Interviewer: A lone tryptophan stands out in this largely helical site. What protein does it belong to?

Designer: An HD domain-containing protein from Acidovorax, possibly just one domain of it. Every structure and outcome we discuss is computed, and none rests on a measured affinity.

Interviewer: The target sequence is: MTDPFVSVDLDTADSPHYLRALTDMADRRTVVADAAIYTDNGIKLVEKGARIDSRLYDRLVQHKLREPIDRHLSIENPVDVPALLAAGQALIAEEALPNMLAEALGPSAARLLAPLRSLPLPAPMACKLTVMRDQRPELFEHSLQMMTVAMFLGIKSGLAERDCSTLAAAALLHDLGVLHMDPAWSDPDQG

The starting design, an 83-residue minibinder, is: SRRRRARLEYSFSIIDEYLDELGFDDDVIKIKAILIVVALAEFLRYPDDDSIEEYRRLRRAILEAKDPDELADVREEILRAFD

Modelled complex:
């Protein structure tokens, strides 16, 4: 029996759509290469310390990179754990669904955001979340709301804390793949 | 539609990779989490009484599954339900 999750080569982390979104974001906030960026055959495309911007897109999309583009970037005001907690707290205070879930949990409501406090955020993942917040803010908000729903379900289903954290992380990350998709895949009538 | 099924299959794979990158590597729990989240997201986009009840049934099947073969069956059922 095959594994229900077929292994897929995900070198598409540097897909043209993600590279476009990332370099468009870089026009709006400072993004710097912390290390030189090389093609897979050794050509240096970007110097260490160089600022990324949308003019770089054409060069990046024409080459296969040695490493994913977002492995060695420093980003101004990135999505980090404090930013996720603040955004989640705002959703619980301001949006009907997360608010209702917190009220239903009563004394346990603090658990809705608890997985964020220990969430590992390697630089590539922080970059992806920052691109989503900048370029697709509606998806960023929906991902956080989905995380509150997932935590509610985990708590009410009696899952152990580690399993709840897995469920919450899955929910937070579930739409990040949209950054790699042709917009036609998300439009139901494109044919 | 074929496009919606392909999108869901890609989502399954990329969420799995992202969870691995974050250190969530218990395969059975990851598969359950991914299935619950994908099914929930699709039913929340189009809620009605029948789809909510179908989601509850699928969630129970996911939580009660004991091995990868049962989880593969539920995954296919989810893909078919949204096809």
């Amino acid at each position: 029996m095959t594994d229900p999750f077929v292994s897929v080569d995900l070198d598409t982390a540097d897909s043209p759509h993600y590279l476009r979104a990332l370099t468009d974001m870089a026009d709006r906030r400072t993004v710097v290469a912390d290390a030189a960026i090389y093609t897979d055959n050794g050509i240096k495309l970007v110097e260490k310390g160089a600022r990324i911007d949308s003019r770089l897109y054409d060069r990046l999309v024409q080459h296969k990179l040695r490493e994913p583009i977002d492995r060695h970037l420093s980003i101004e005001n990135p999505v980090d754990v404090p930013a996720l907690l603040a955004a989640g707290q705002a959703l619980i205070a301001e949006e009907a669904l997360p608010n209702m879930l917190a009220e239903a949990l009563g004394p346990s409501a603090a658990r809705l955001l608890a997985p964020l406090r220990s969430l590992p955020l390697p630089a590539p993942m922080a970059c992806k979340l920052t691109v989503m917040r900048d370029q697709r803010p509606e998806l960023f908000e929906h991902s956080l709301q989905m995380m509150t729903v997932a935590m509610f379900l985990g708590i009410k289903s009696g899952l152990a804390e580690r399993d709840c954290s897995t469920l919450a992380a899955a929910a937070l990350l579930h739409d990040l793949g949209v950054l790699h998709m042709d917009p036609a895949w998300s439009d139901p009538d494109q044919g | 539609s074929r496009r919606r099924r392909a999108r869901l299959e890609y989502s399954f794979s990329i969420i799995d990779e992202y969870l691995d990158e974050l250190g969530f590597d218990d395969d059975v729990i990851k598969i359950k989490a991914i299935l619950i989240v994908v099914a929930l997201a699709e039913f929340l986009r189009y809620p009605d009484d029948d789809s909510i009840e179908e989601y509850r049934r699928l969630r129970r099947a996911i939580l009660e599954a004991k091995d990868p073969d049962e989880l593969a069956d539920v995954r296919e059922e989810i893909l078919r339900a949204f096809d």

Each variant mutates the best binder so far, which we call the reference. Take E17D. The binder's E17, in helix 1, rests against target L10. What's the verdict?

Designer: Unfavourable, with weaker predicted binding. The complex has no reliable pose, so I can't describe new contacts. Aspartate keeps the charge but is a carbon shorter, and may reach the leucine less well.

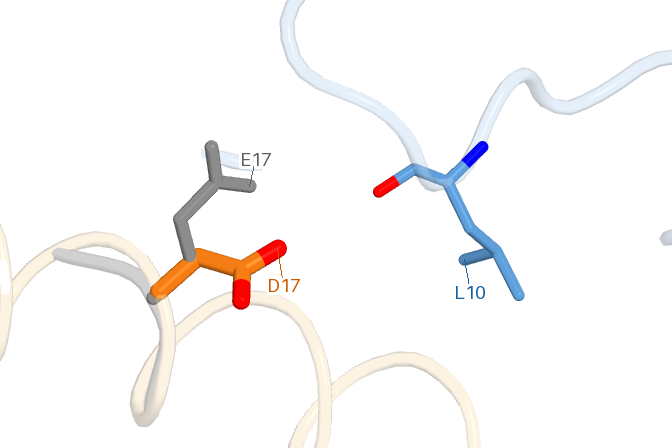
E17D near target L10, with the old side chain gray, the new one orange and target residues blue. Only one of the repeated predictions is pictured each time, with dashes for its possible hydrogen bonds; the text follows the consensus of the predictions, so the two can differ.

Interviewer: What's the effect of R3Y?

Designer: R3, early in helix 1, lies against that tryptophan, target W185, and hydrogen-bonds to the backbone of target A184. The predicted effect is negative. The binder's placement is again uncertain, so contacts can't tell us why.

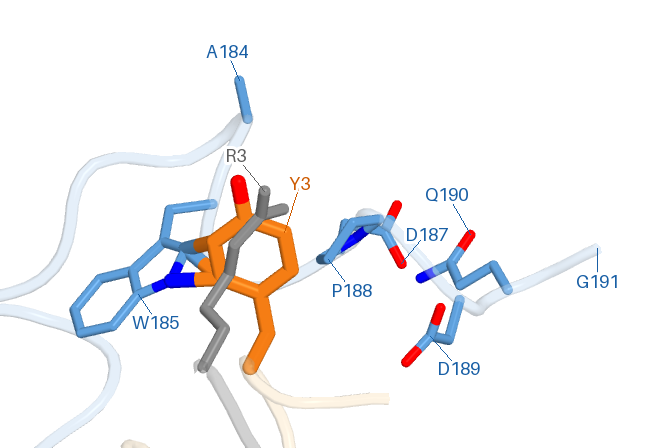
R3Y with target A184, W185 and nearby residues.

Interviewer: L35, in helix 2, has no consistent contact with the target. Is the effect of L35M on affinity positive, negative or null?

Designer: Negative, as modelled, and no dependable pose emerges. A flexible methionine might support the binder's own fold less well than leucine, but that's conjecture.

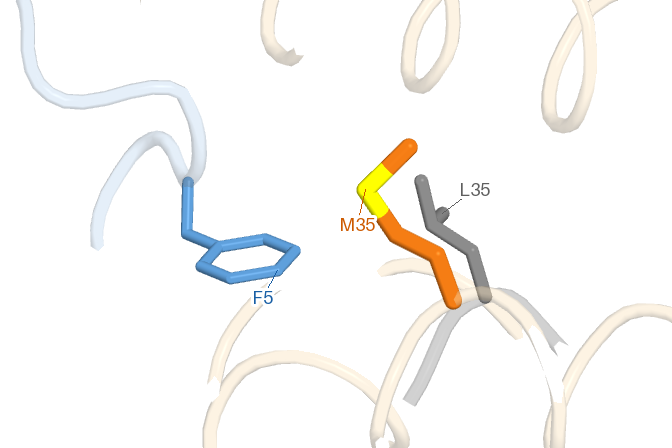
L35M with target F5.

Interviewer: Does I14S reduce affinity? That isoleucine in helix 1 sits against target G177.

Designer: No, it raises predicted affinity by a large margin, and this variant becomes the reference. Serine only grazes G177. Glycine has no side chain, so a neighbouring helix can come very close. I infer that the branched isoleucine crowds this spot and serine gives it room.

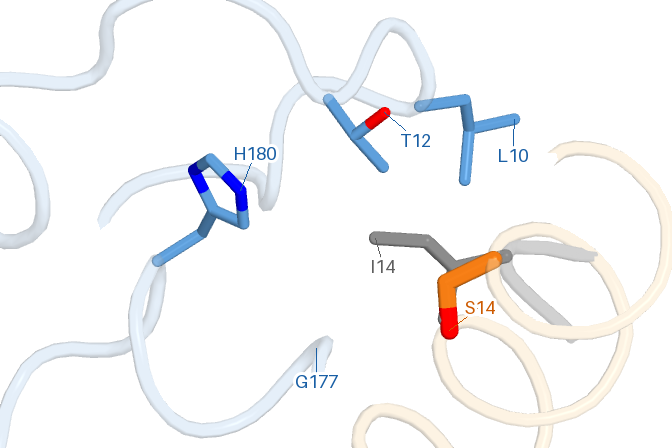
I14S with target L10, T12, G177 and H180.

Interviewer: Y18, also in helix 1, nestles among target M125, K128, L173 and L176. Would Y18F be worth keeping?

Designer: Not on this reference, since predicted binding declines. Phenylalanine touches the same residues, so the contacts leave the loss unexplained. The only chemical difference is the missing hydroxyl.

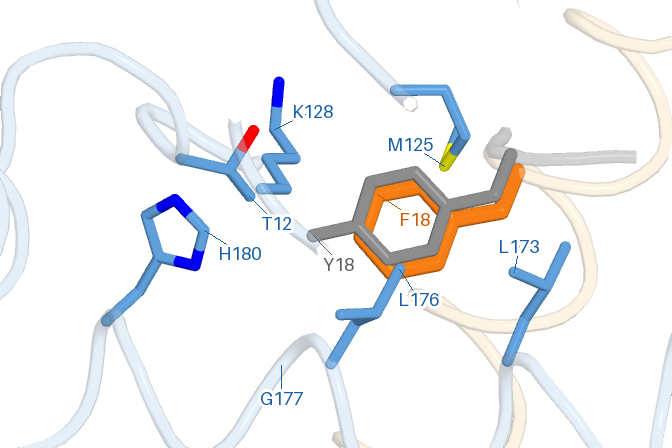
Y18F with target M125, K128, L173, L176 and H180.

Interviewer: Suppose R3Y is introduced now that S14 is in place. What happens to binding?

Designer: Here R3 only brushes target F5, A184 and W185. With the mutation, predicted binding falls sharply. Tyrosine does lie against W185, but the binder's Y10 loses target M181, and its E17 is no longer close to target D11. Possibly the ring disturbs how helix 1 sits in this design.

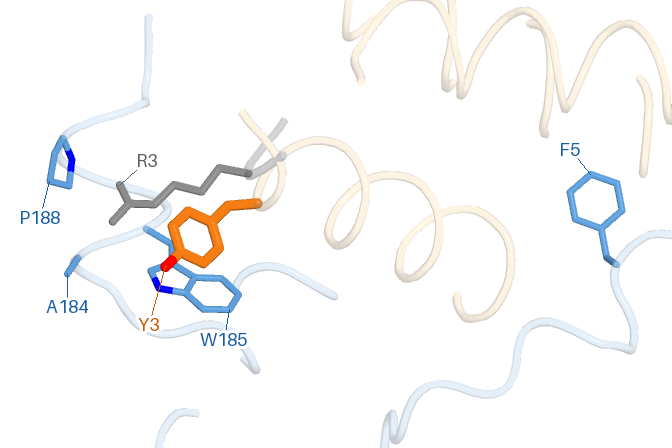
R3Y with target F5, A184, W185 and P188.

Interviewer: I34, in helix 2, makes no lasting target contact. What's the verdict on I34R?

Designer: Strongly unfavourable in the prediction, with no trustworthy placement of the binder. If the isoleucine helps hold the binder's helices together, a long, charged side chain would be a poor substitute.

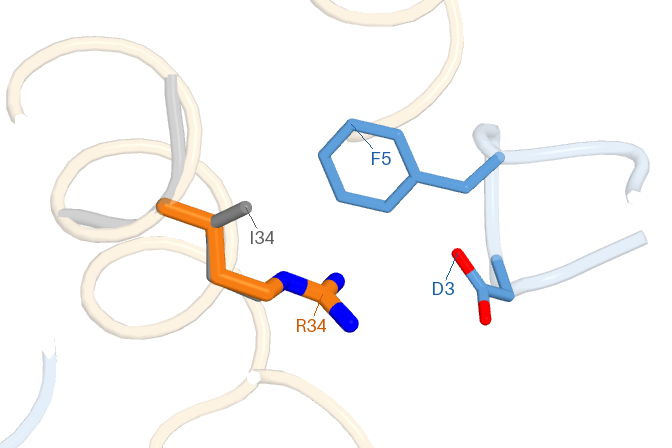
I34R with target D3 and F5.

Interviewer: And R45Y? That arginine in helix 2 also lacks a regular partner on the target.

Designer: Negative, and the predicted loss is large. Tyrosine just skims target Q190, the binder's R4 picks up that same glutamine, and its E17 moves away from target D11. None of this clearly explains the drop.

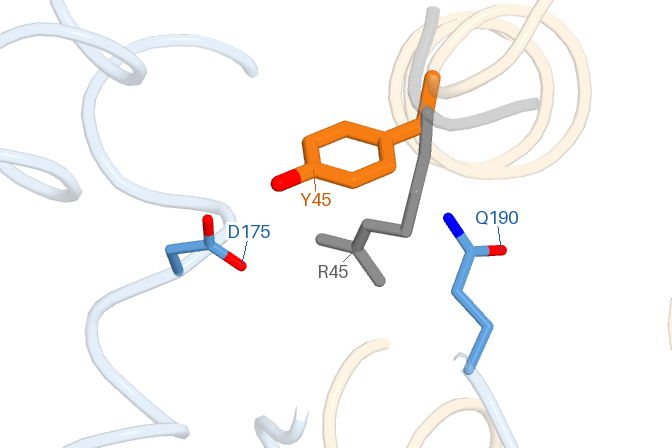
R45Y with target D175 and Q190.

Interviewer: Is Y10F positive, negative or null for affinity?

Designer: Y10, in helix 1, spreads across target V8, L10, G177, H180 and M181. The computed effect is negative. Phenylalanine keeps L10, G177 and M181 and adds T12 on the target, but gives up V8 and H180. The hydroxyl probably helps position the ring, so the reference keeps tyrosine.

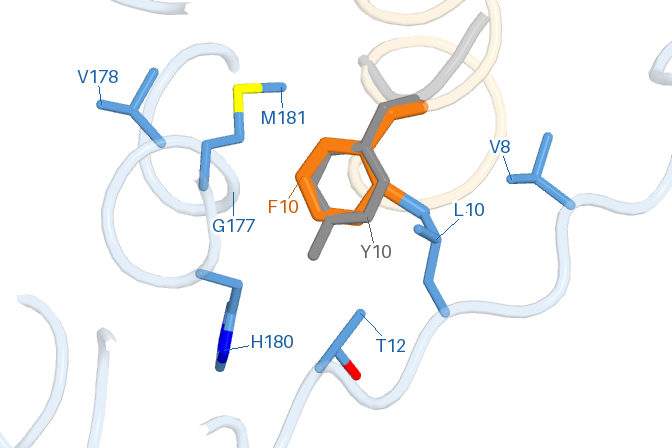
Y10F with target V8, L10, T12, G177, H180 and M181.

Interviewer: A41, in helix 2, makes only glancing contact with target M146 and H174. Does A41L reduce affinity?

Designer: Yes, predicted affinity drops steeply, and the complex has no convincing arrangement. A light contact needn't mean there's a cavity to fill. Leucine may simply be too big here.

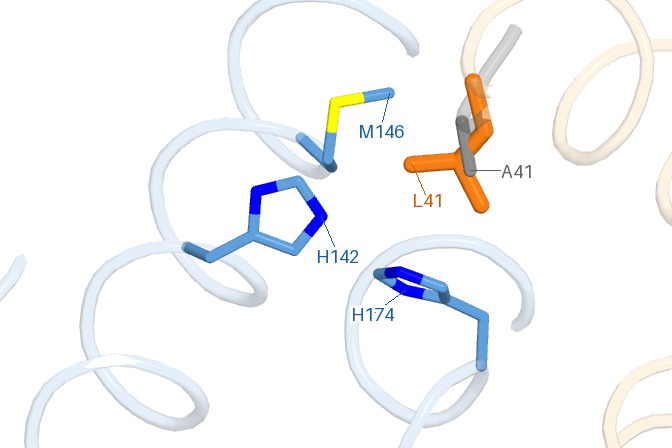
A41L with target H142, M146 and H174.

Interviewer: In the present reference, the binder's E17 sits near target D11, both negatively charged. Would E17H be worth adopting?

Designer: Yes, predicted binding improves, and this becomes the reference. Histidine settles against target L10 and D11, and the binder's Y10 gains a hydrogen bond to the backbone of target G177. The likely benefit is a mostly neutral ring that removes the repulsion while covering the leucine. That also fits E17D, which keeps the charge and does worse.

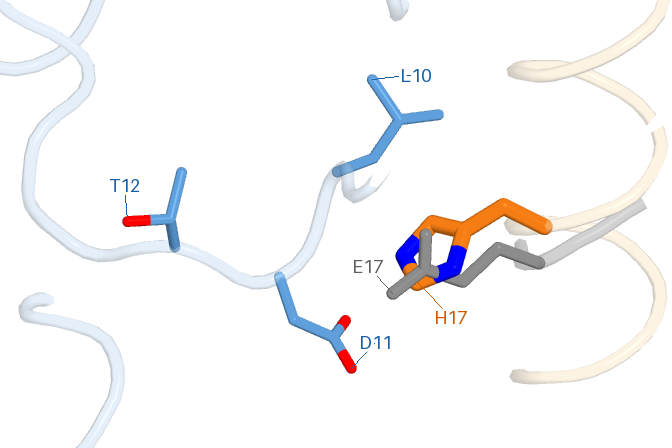
E17H with target L10, D11 and T12.

Interviewer: Say Y18F and I29T go in together. What happens?

Designer: Y18 now hydrogen-bonds to target H180, besides touching target M125, K128, L173 and L176. I29, in helix 2, lies against target D163 and T166. With both mutations, predicted binding increases, and the pair is carried into the reference.

Phenylalanine loses the hydrogen bond, keeps the other partners and adds target L10 and G177. Threonine keeps the isoleucine's partners, and the binder's E21 gains target M125. A small polar residue plausibly suits an aspartate and a threonine, but neither mutation can take the credit. Y18F alone does worse on the earlier reference, so I29T or the presence of H17 may make the difference.

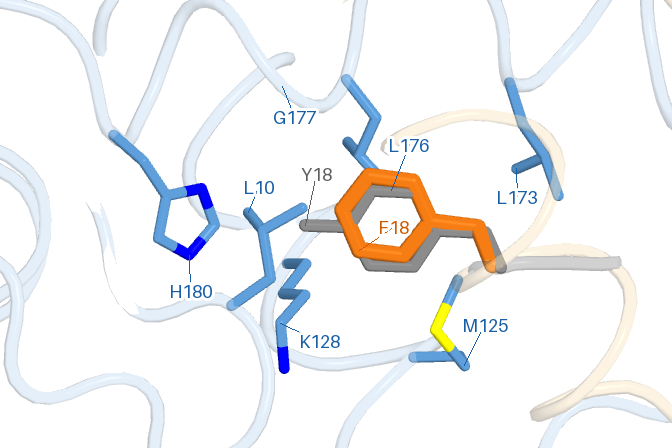
Y18F with target L10, M125, K128, L173, L176, G177 and H180.

Interviewer: What's the verdict on R7I? That arginine in helix 1 currently leans on target F5.

Designer: Unfavourable, with weaker binding expected. Isoleucine makes only faint contact with target F5 and W185. It is more hydrophobic, but probably lacks the reach to lay its carbons along the phenyl ring as arginine can.

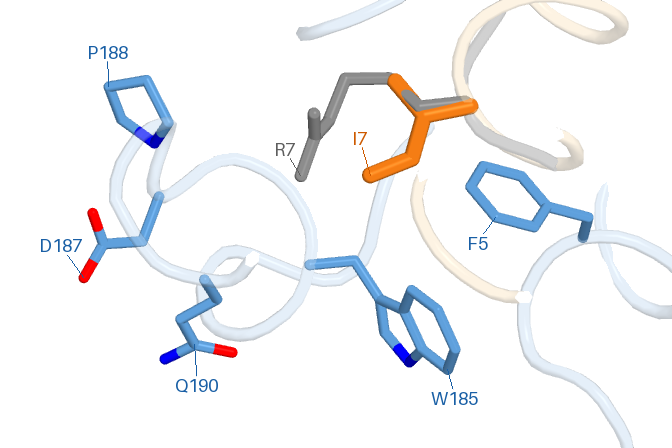
R7I with target F5, W185 and nearby residues.

Interviewer: Its neighbour A6 also touches target F5. A6R?

Designer: Neutral, by prediction, so the reference stands. Arginine keeps F5 and forms a salt bridge with target D3. An exposed ion pair on a loop may only just repay the cost of shedding water and restraining a long side chain.

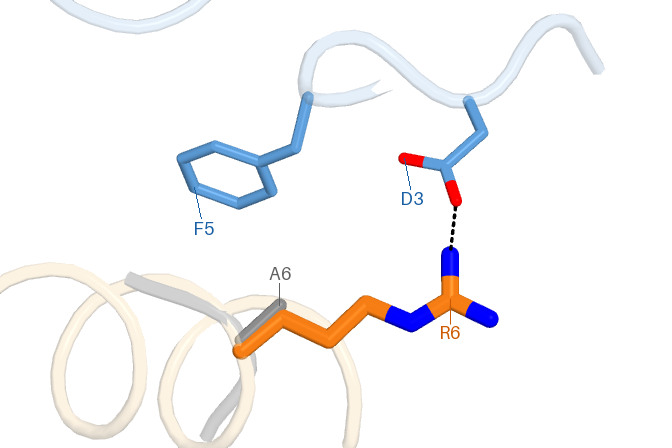
A6R with target D3 and F5.

Interviewer: On this reference, the binder's R3 rests on target W185. Is R3Y positive, negative or null here?

Designer: Null, with computed binding about the same, and arginine stays. Tyrosine rests on W185 too, and either flat group can lie against a tryptophan. The cost of this mutation seems to depend on the rest of the binder, but in none of these backgrounds does it help.

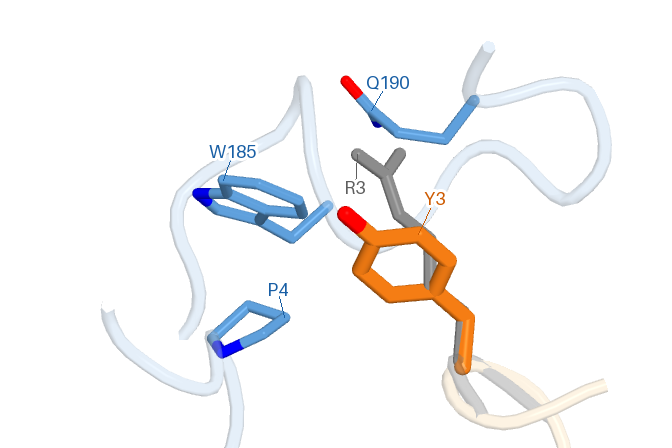
R3Y with target P4, W185 and Q190.

Interviewer: Do A33I and L44I together reduce affinity?

Designer: Both are in helix 2, where A33 sits against target T166 and L167, and L44 scarcely reaches target M146. Yes, they reduce predicted affinity greatly. I33 keeps the alanine's partners and I44 meets target V149, but the whole binder shifts.

Helix 2 gains contacts: L40 with target A150, A41 with target M146, and R45 through a salt bridge with target D175. In helix 1, Y10 loses target F5 and its hydrogen bond to target G177, and F18 loses G177 too. Extra bulk at 33 could be levering helix 1 out of place, though I can't separate the two mutations.

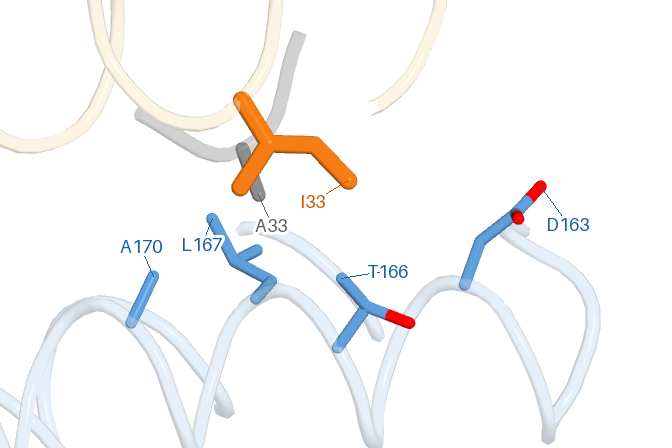
A33I with target D163, T166, L167 and A170.

Interviewer: Also in helix 2, V37 touches target A170, A171 and H174, and L40 touches target M146, V149 and L153. Would V37M with L40M be worth keeping?

Designer: No, modelled binding declines heavily. The methionines keep those partners and M40 adds target A150, but Y55, in the binder's helix 3, loses target L153. Longer, more flexible side chains may overfill an already snug surface. Either mutation could be responsible, or both.

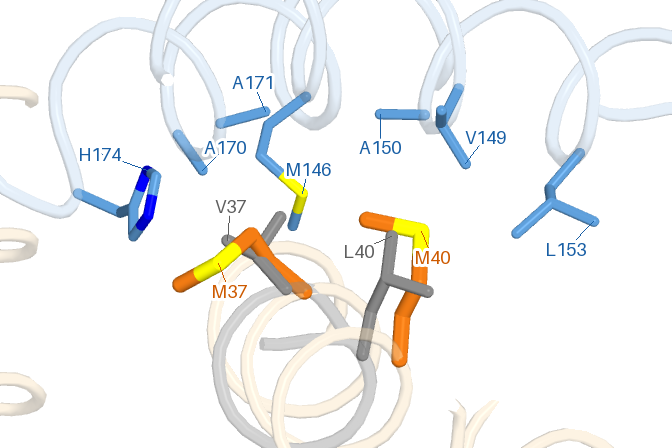
V37M and L40M with target M146, V149, A150, L153, A170, A171 and H174.

Interviewer: Which design comes out best overall?

Designer: The one carrying I14S, E17H, Y18F and I29T: SRRRRARLEYSFSSIDHFLDELGFDDDVTKIKAILIVVALAEFLRYPDDDSIEEYRRLRRAILEAKDPDELADVREEILRAFD

Its predicted binding is far better than the starting design's, and its interface is modelled with confidence. In that model, the binder's H17 hydrogen-bonds to target D11, and its D26 forms a salt bridge with target R162.

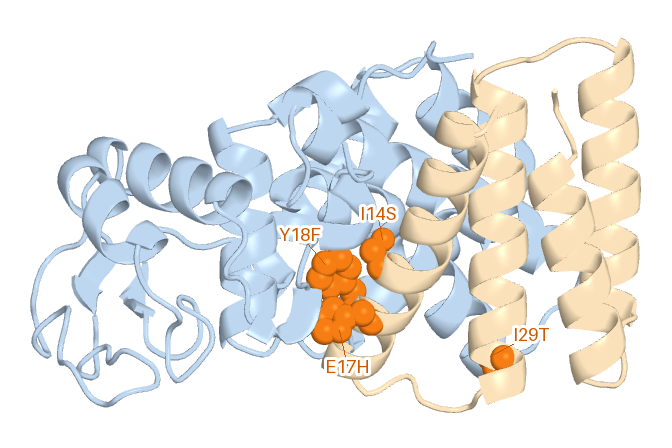
The final complex, with the target pale blue, the binder pale orange and side chains that differ from the start as orange spheres.

Interviewer: So what does this target want from a binder?

Designer: The predictions favour a close, mostly hydrophobic fit along helices 1 and 2. In helix 1, that means a small residue at 14 facing target G177, tyrosine at 10, and histidine rather than an acid at 17, beside target D11. An aromatic ring at 18 covers target M125, L173 and L176, with phenylalanine favoured only alongside H17 and T29. Arginines at 3 and 7 suit target W185 and F5.

The binder's I15, L19, L22 and F24, never varied here, extend the hydrophobic surface. In helix 2, the models favour alanine at 33 and 41 and compact hydrophobic residues at 37 and 40, although 33, 37 and 40 are tested only in pairs.

They argue against adding bulk where helices already meet closely, and against assuming that binder positions such as 34, 35 and 45 are free because they lack steady target contacts. An extra contact or salt bridge is no reason by itself to expect tighter binding.